Mutations in a minibinder against a DUF72 protein

The target is a DUF72 domain-containing protein from an Acidobacteriota bacterium.

Target sequence: MRAMPFDREAIKQRAAELAAKRVFIGTSSWKYEGWFGQLYTPARYEYRGKVPKTRFQRDSLSEYAEVFKTVRVDAAYYDFPRREYLQGLADQVPDDFRFGFKVTDALTIKRFPNLDRFGPKAGQANQDFLNADLFATAFLEPCEDIRQKVGVLMFEFSRFWPTAGASAIQSC

Starting binder sequence: DQYEKIKEAAKKFQELDPDFDVEVDGGTVVATLKDDKDKSIYITLNPDGSLIAIAKFPDKGLLIEYLIKLLDD

Co-folded model of the target and the binder:
Amino acid sequence: MRAMPFDREAIKQRAAELAAKRVFIGTSSWKYEGWFGQLYTPARYEYRGKVPKTRFQRDSLSEYAEVFKTVRVDAAYYDFPRREYLQGLADQVPDDFRFGFKVTDALTIKRFPNLDRFGPKAGQANQDFLNADLFATAFLEPCEDIRQKVGVLMFEFSRFWPTAGASAIQSC
Amino acid sequence: DQYEKIKEAAKKFQELDPDFDVEVDGGTVVATLKDDKDKSIYITLNPDGSLIAIAKFPDKGLLIEYLIKLLDD
Repeated sequence: MRAMPFDREAIKQRAAELAAKRVFIGTSSWKYEGWFGQLYTPARYEYRGKVPKTRFQRDSLSEYAEVFKTVRVDAAYYDFPRREYLQGLADQVPDDFRFGFKVTDALTIKRFPNLDRFGPKAGQANQDFLNADLFATAFLEPCEDIRQKVGVLMFEFSRFWPTAGASAIQSC
Repeated sequence: DQYEKIKEAAKKFQELDPDFDVEVDGGTVVATLKDDKDKSIYITLNPDGSLIAIAKFPDKGLLIEYLIKLLDD
């Protein structure tokens, strides 16, 4: 079971068969440089004898999507997604591909942790926690143009509930 | 019906590999390796009948192989 060779063509064929049955398999990111020589062909990203990191990160989704039929996109967790960003992702994948987007933390954090990226909100209760109107206008509306390629919206809530007791179970 | 399909997927996962801790959380099956909590497989069944399966940190193909075996149905 261990050290099985990565058989790109077998995985591609199986993922396509599964997608035809509406089963979309993939990974939690596509930006794995460790897949050069397996999933990714270095020559596609080569510039003047080197593979620049930004060129790989910009262009690799299309090669990823030749094999896999879904991927989790974490960028939407950190900021509400822009239409141009979403369209840029959708343009790189075939019609039988489905994205899994993490929903923006502005909606899913109950109390902001004390981290620099939250600035003045650090440590404060989130007034927009589970705000349906904000979700509709800031998240769903930007997704409208690519909705046929949206497979799942993933709500990741804080693992640390402020009250003692495990009476609530949060979904991912 | 959809919830039952999710439970069935979780049961199949438990049977395939005892090295995973499997739980059902809000319509998602989450299978986490007992020896490496950073390696998980997420399976979501959507209301339209589509199924999304995502391997987190799919190092070297082991998790990809399990995804394919699980979804052989």

Every structure and effect described here is computed, not measured.

Given S50G, the first design is expected to bind about as well as the starting binder, which serves as the baseline. Ser50, in the binder's fourth strand, rests against target Arg22 and Phe24, whereas glycine only grazes Arg22. Binder Asn46 also loses its hydrogen bond to the target Gly151 backbone, so these contacts appear dispensable. The baseline stays.

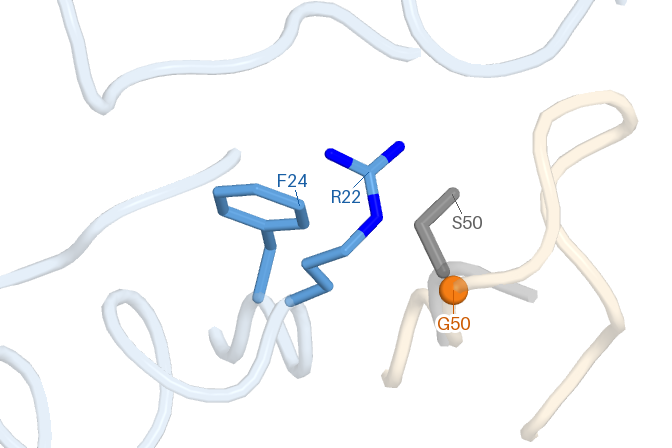
S50G beside target Arg22 and Phe24, with the old side chain gray, the new one orange and target residues blue. Here and below, any dashes link polar atoms that lie close in one sampled model; the text follows the consensus of the predictions, so the two can differ.

The pair F57M and D72N amounts to a neutral change in predicted binding and is not kept. Binder loop residue 57 bonds to target Ser28 through its backbone, which methionine does equally. In the binder's second helix, Asn72 replaces the salt bridge to target Arg14 with a hydrogen bond, preserving a polar link.

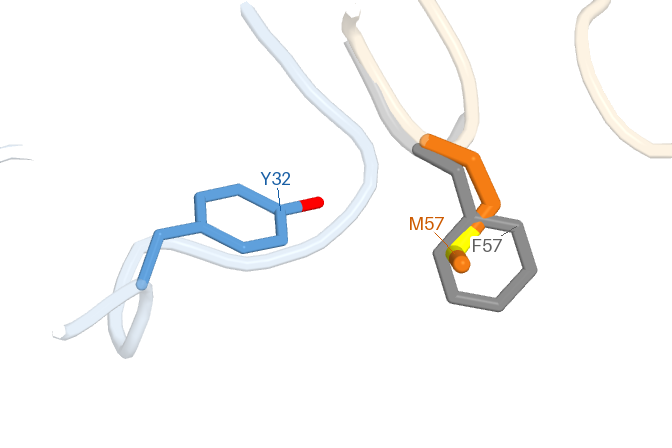
F57M near target Tyr32.

I52F in the binder is predicted to strengthen binding. This fourth-strand residue touches target Phe24, Thr70, Arg98, Gly151 and Val152 both before and after, so the larger aromatic side chain probably fills the same site more fully. The binder shifts, bringing its Ile54 against target Gly26 and Val71 while its Phe57 loses the bond to Ser28. Phe52 enters the baseline.

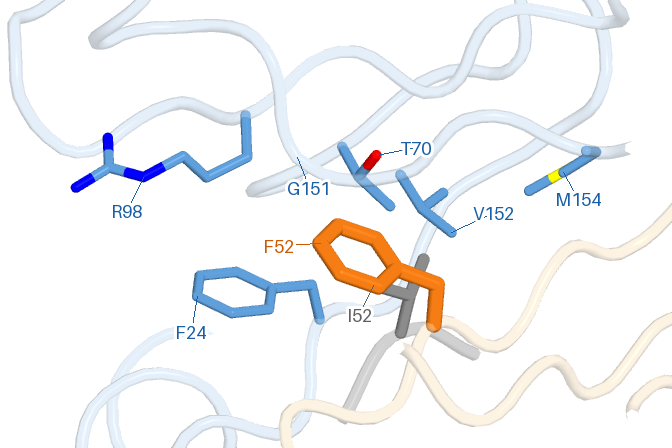
I52F among target Phe24, Thr70, Arg98, Gly151, Val152 and Met154.

With A53D and E65D, the design is expected to fall far short of the baseline, and both are discarded. No reliable binding geometry emerges. Binder Ala53 had paired its backbone with target Phe24 and Gly26, while helical Glu65 only brushed target Pro5 and Asp7. A charge forced into the strand pairing is the likelier cause, although neither mutation is tested alone.

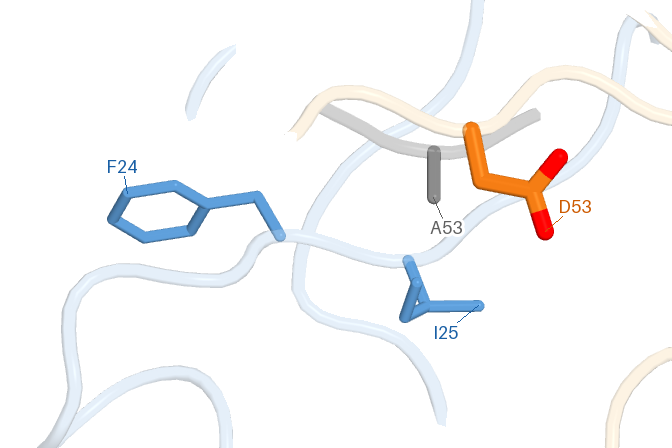
A53D beside target Phe24 and Ile25.

For A55T, the predicted result is neutral, and alanine stays. Either residue in the binder's fourth strand makes backbone hydrogen bonds with target Gly26 and Ser28. Threonine suits a strand and seems to fit, but adds no contact.

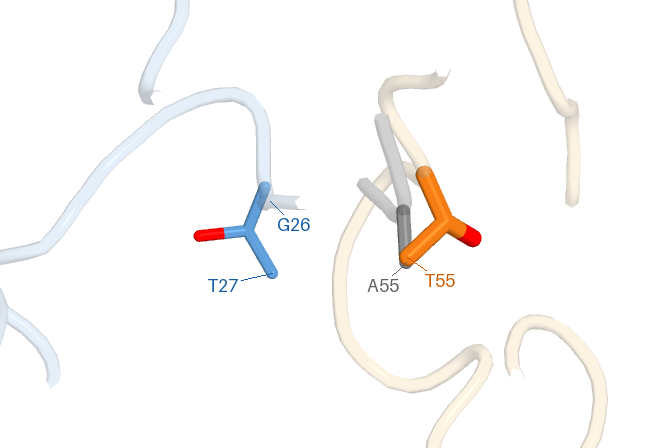
A55T beside target Gly26 and Thr27.

Together, S50P and I54V are predicted to weaken binding greatly and are dropped. Binder Pro50 still meets target Arg22 and Phe24, but nearby Asp48 loses its salt bridge to Arg22. The shorter Val54 retains target Gly26, Thr27 and Arg72 but no longer reaches Ser28 or Val71. Proline, rigid and lacking an amide hydrogen, may distort the start of the strand, though the smaller valine could also contribute.

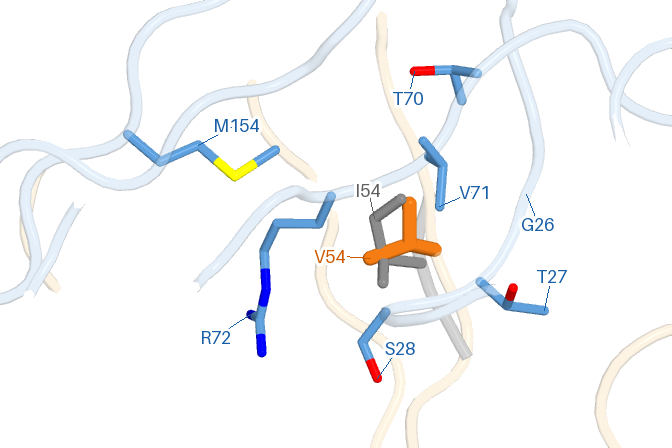
I54V near target Gly26, Thr27, Ser28, Val71 and Arg72.

Given S50E and I54E, the design is expected to bind less well than the baseline, which stands. Binder Glu50 forms salt bridges with target Arg22 and Arg98, and Glu54 with Arg72. However, the binder moves, its Asp48 loses Arg22, and position 54 leaves target Gly26 and Val71. The new ion pairs may not repay the cost of stripping water from charges and giving up nonpolar contact.

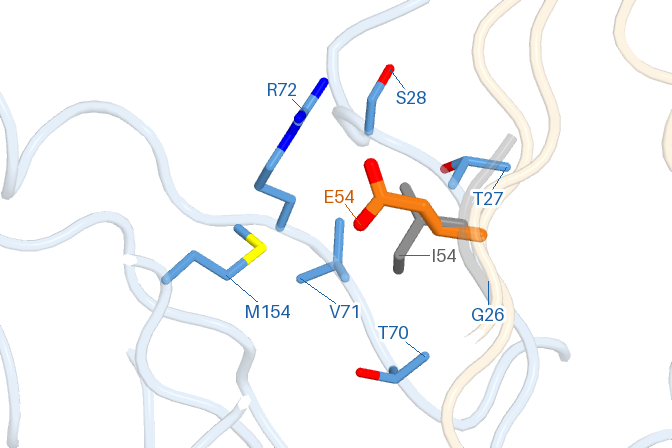
I54E near target Thr27, Ser28 and Arg72.

D25N comes out as a neutral change in the prediction and is not adopted. Asp25, in the binder's first strand, hydrogen-bonds to target Ser158. Asparagine instead lies against Glu156 and Phe157 and bonds to the Phe157 backbone. This target loop apparently accepts a neutral polar partner as readily as an acidic one.

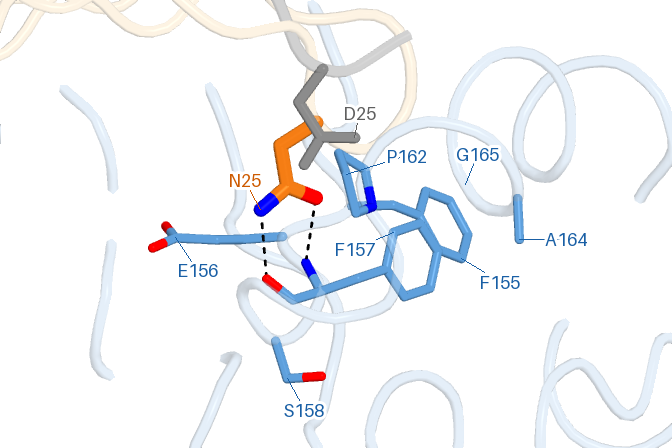
D25N beside target Glu156, Phe157 and Ser158.

D38R and E65L in the binder are predicted to strengthen binding, and both join the baseline. Loop position 38 has no lasting target contact with either residue. In the second helix, Leu65 reaches target Ile11, where glutamate had only skimmed Pro5 and Asp7. Binder Tyr42 also gains target Met154, and Asp25 gains Phe157. Exchanging an acid near Asp7 for a hydrophobic contact is a plausible explanation, but the pair is not separated.

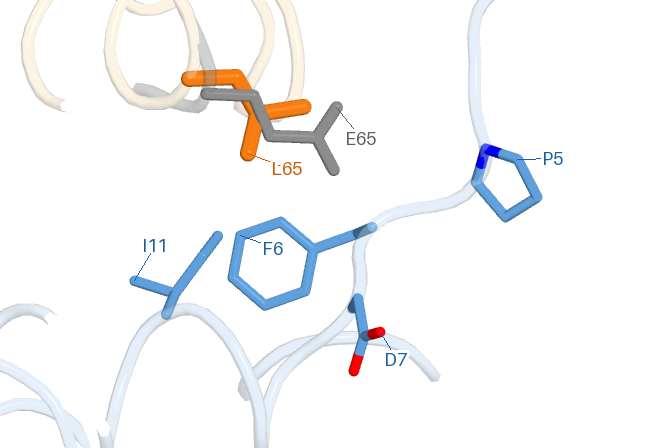
E65L near target Pro5, Phe6, Asp7 and Ile11.

With T28K, the design is expected to fall short of the baseline, so threonine remains. Thr28, in the binder's second strand, lightly touches target Met154, and lysine only skims Thr163. The binder shifts, and its Asp25 separates from target Glu156 and Phe157. The long, charged side chain may unsettle that neighboring contact.

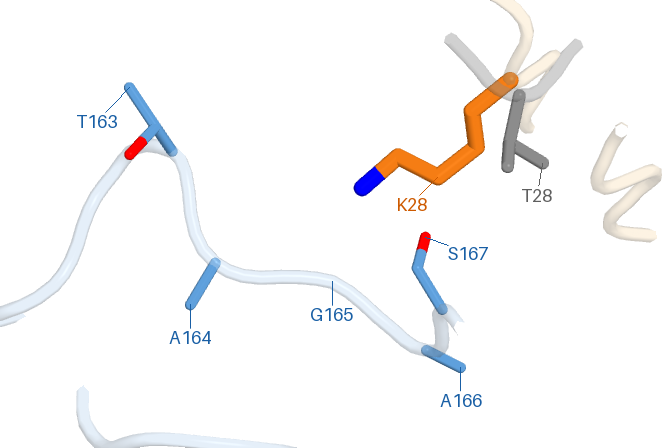
T28K near target Thr163 to Ser167, with the old binder superimposed on the new pose.

The combination of V30T, A55T and G61T is a predicted setback and is not retained. Binder position 30 stays clear of the target, and Thr55 keeps its backbone bonds while adding contact with target Thr27. At the start of the second helix, Gly61 grazed target Phe6 and Trp35, whereas threonine grazes Ile11. The binder moves, and its Asp25 again loses Glu156 and Phe157. A55T was neutral on an earlier baseline, but no single cause can be assigned.

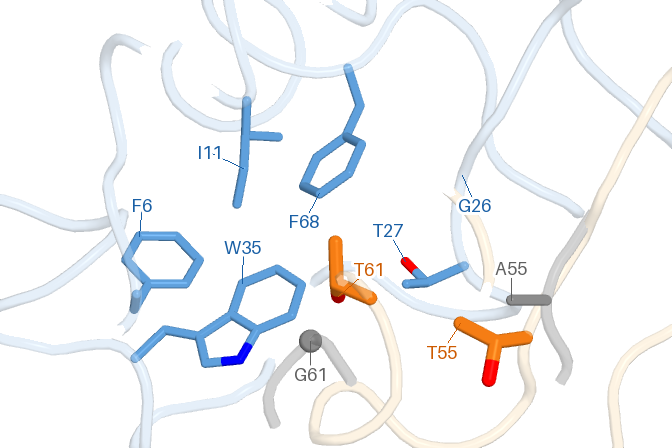
A55T and G61T near target Phe6, Ile11, Gly26, Thr27, Trp35 and Phe68.

L63G in the binder is predicted to strengthen binding and is carried forward. Neither residue at this second-helix position makes steady contact with the target. Nearby, binder Lys60 takes over target Tyr32 from Pro58, and Ile54 reaches Val71, while Tyr42 loses Met154. Glycine may let the helix settle differently, but the contacts do not clearly explain the gain.

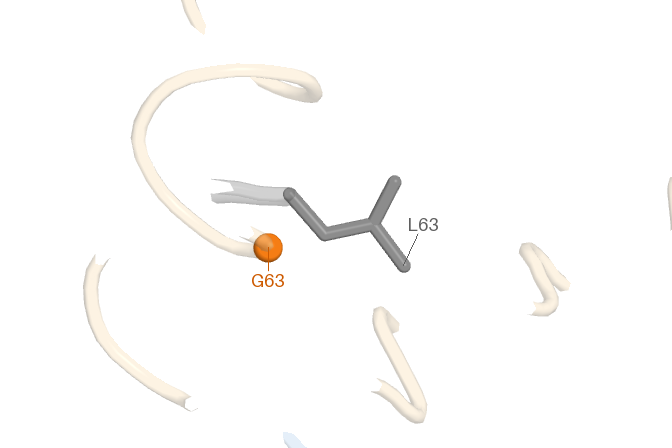
L63G, with no target residue close enough to be drawn.

Given T44I, G61T and I68L, the design is expected to surpass the baseline, and it takes its place. In the binder's third strand, Ile44 keeps target Val152 and adds Met154, which neighboring Tyr42 also regains. Thr61 now sits against target Met4 and Phe6 and hydrogen-bonds to Trp35. Leu68, like isoleucine, touches target Arg14 and Ile25. Added nonpolar contact and the new bond are plausible contributors, but none is isolated, and G61T also appeared in an unfavorable combination.

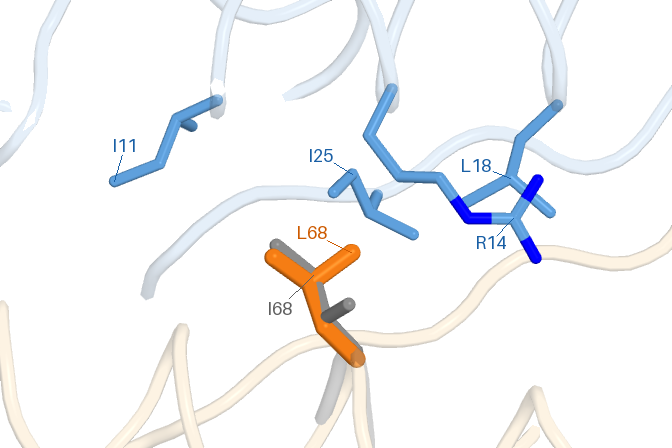
I68L among target Ile11, Arg14, Leu18 and Ile25.

Y42K registers as a setback in predicted binding, and tyrosine is kept. This third-strand ring of the binder lies against target Arg72 and Met154. Lysine gives up both for a salt bridge with Glu156, while binder Asp25 loses Glu156 and Phe157. A broad ring probably suits this surface better than a flexible cation, which may also compete for the loop.

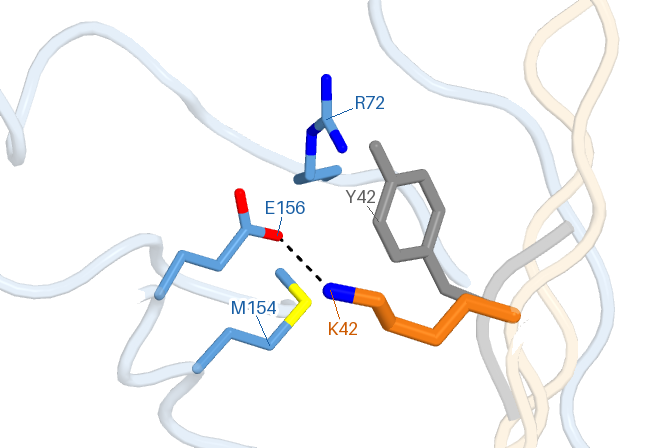
Y42K near target Arg72, Met154 and Glu156.

F52Y in the binder is predicted to leave binding essentially as it is, so Phe52 stays. Tyrosine meets the same target residues, Phe24, Thr70, Arg98, Gly151 and Val152. The ring seems to be what matters, with the hydroxyl tolerated but finding no hydrogen-bond partner on the target.

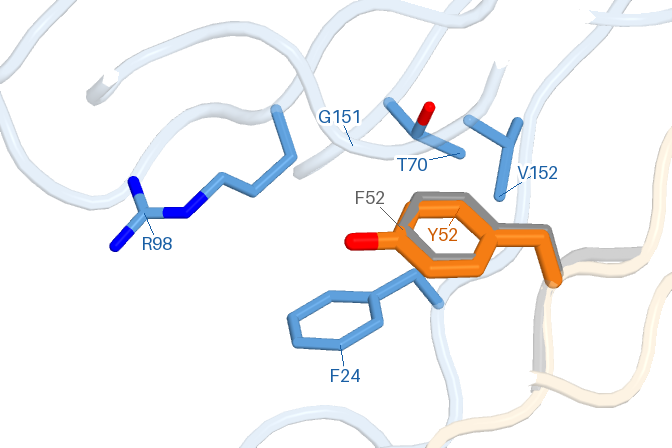
F52Y among target Phe24, Thr70, Arg98, Gly151 and Val152.

With G26F and L67F, the design is expected to fall far below the baseline, and neither is kept. Binder Gly26, in the loop after Asp25, lies lightly against target Phe155, Phe157, Ser171 and Cys172, but phenylalanine finds no stable contact. Helical Phe67 reaches target Ile25, where leucine only brushed Gly26. The binder shifts, and its Asp25 loses Glu156 and Phe157. The loop may need glycine's small size or flexibility, though Phe67 could share responsibility.

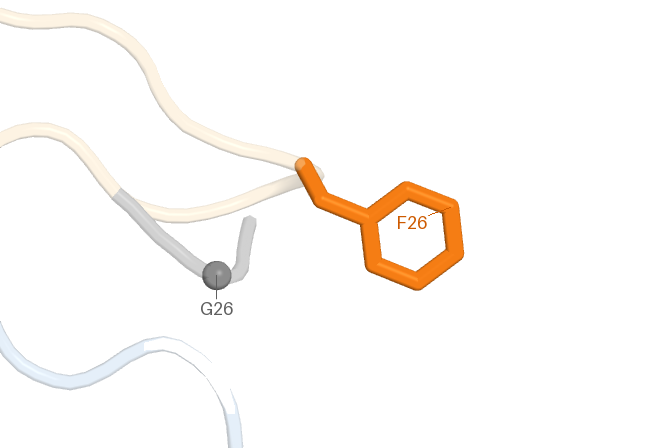
G26F, with the old binder superimposed on the new pose and no target residue close enough to be drawn.

F52M with I54T is a predicted setback, leaving the baseline unchanged. Binder Met52 retains only target Thr70 and Val152, giving up Phe24, Arg98 and Gly151. Thr54 keeps target Thr27 and Arg72 and gains Gly26, but loses Ser28 and Met154. The binder shifts and its Asp25 contacts with Glu156 and Phe157 lapse. Thinner hydrophobic cover along the strand is a likely reason.

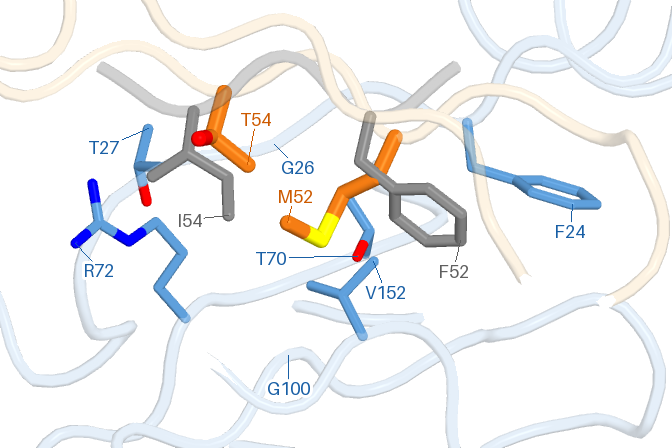
F52M and I54T near target Phe24, Gly26, Thr27, Thr70, Arg72 and Val152.

G26E and L68K in the binder are predicted to weaken binding and are not adopted. Glu26 makes none of glycine's light contacts, and binder Asp25 again parts from target Glu156 and Phe157, as it did with phenylalanine next door. Lys68 loses target Ile25 and remains beside the positively charged Arg14. Either the altered loop or the misplaced charge could account for the decline.

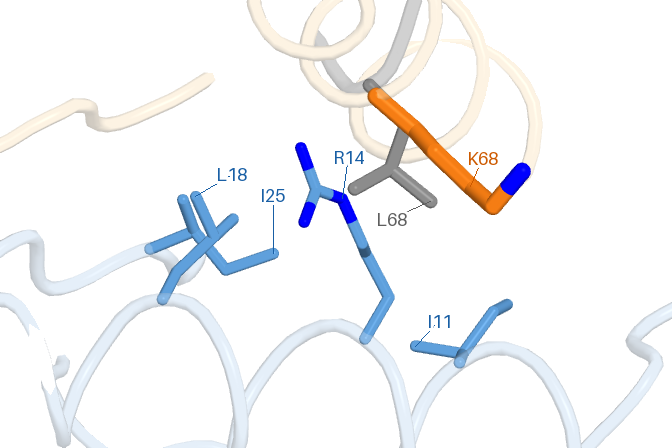
L68K near target Ile11, Arg14, Leu18 and Ile25.

The best design overall carries D38R, T44I, I52F, G61T, L63G, E65L and I68L. It is predicted to bind far better than the starting binder, with a confidently modelled interface.

Final binder sequence: DQYEKIKEAAKKFQELDPDFDVEVDGGTVVATLKDDKRKSIYIILNPDGSLFAIAKFPDKTLGILYLLKLLDD

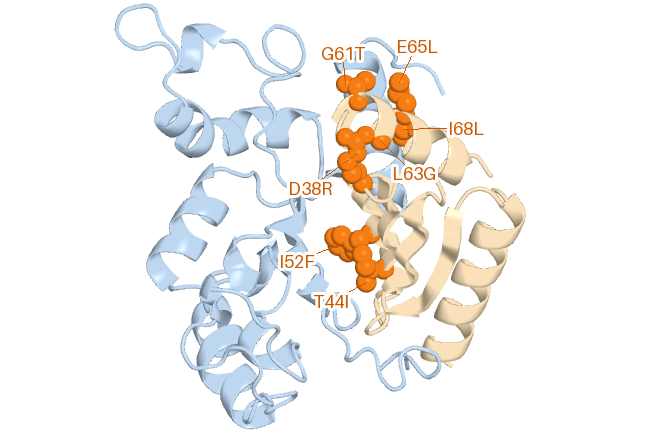
The final complex, with the target pale blue, the binder pale orange and side chains that differ from the start shown as orange spheres.

For this target, the predictions favor a binder strand whose residues 51, 53 and 55 pair through the backbone with target Arg22, Phe24, Gly26 and Ser28. Small, uncharged side chains suit 53 and 55. Position 52 favors an aromatic ring against target Phe24 and Val152, and the best designs keep isoleucine at 54. Binder Tyr42 and Ile44 extend this cover over target Met154.

On the binder's helix, the favored arrangement places Thr61 by target Trp35, hydrophobic residues at 64, 65 and 68 toward target Ile11 and Ile25, and a polar partner for target Arg14 at 72. At the edges, it keeps binder Asp48 paired with target Arg22, and aspartate or asparagine at 25, followed by glycine, against target Glu156 to Ser158. Many of the designs predicted to bind less well lose contact with that loop.

The predictions disfavor lysine at binder positions 28 and 42. With less certainty, since these come from combined mutations, they also disfavor proline at 50, charge at 53, 54 or 68, shorter residues at 54 and replacement of Gly26. New salt bridges do not appear to compensate for lost hydrophobic contact.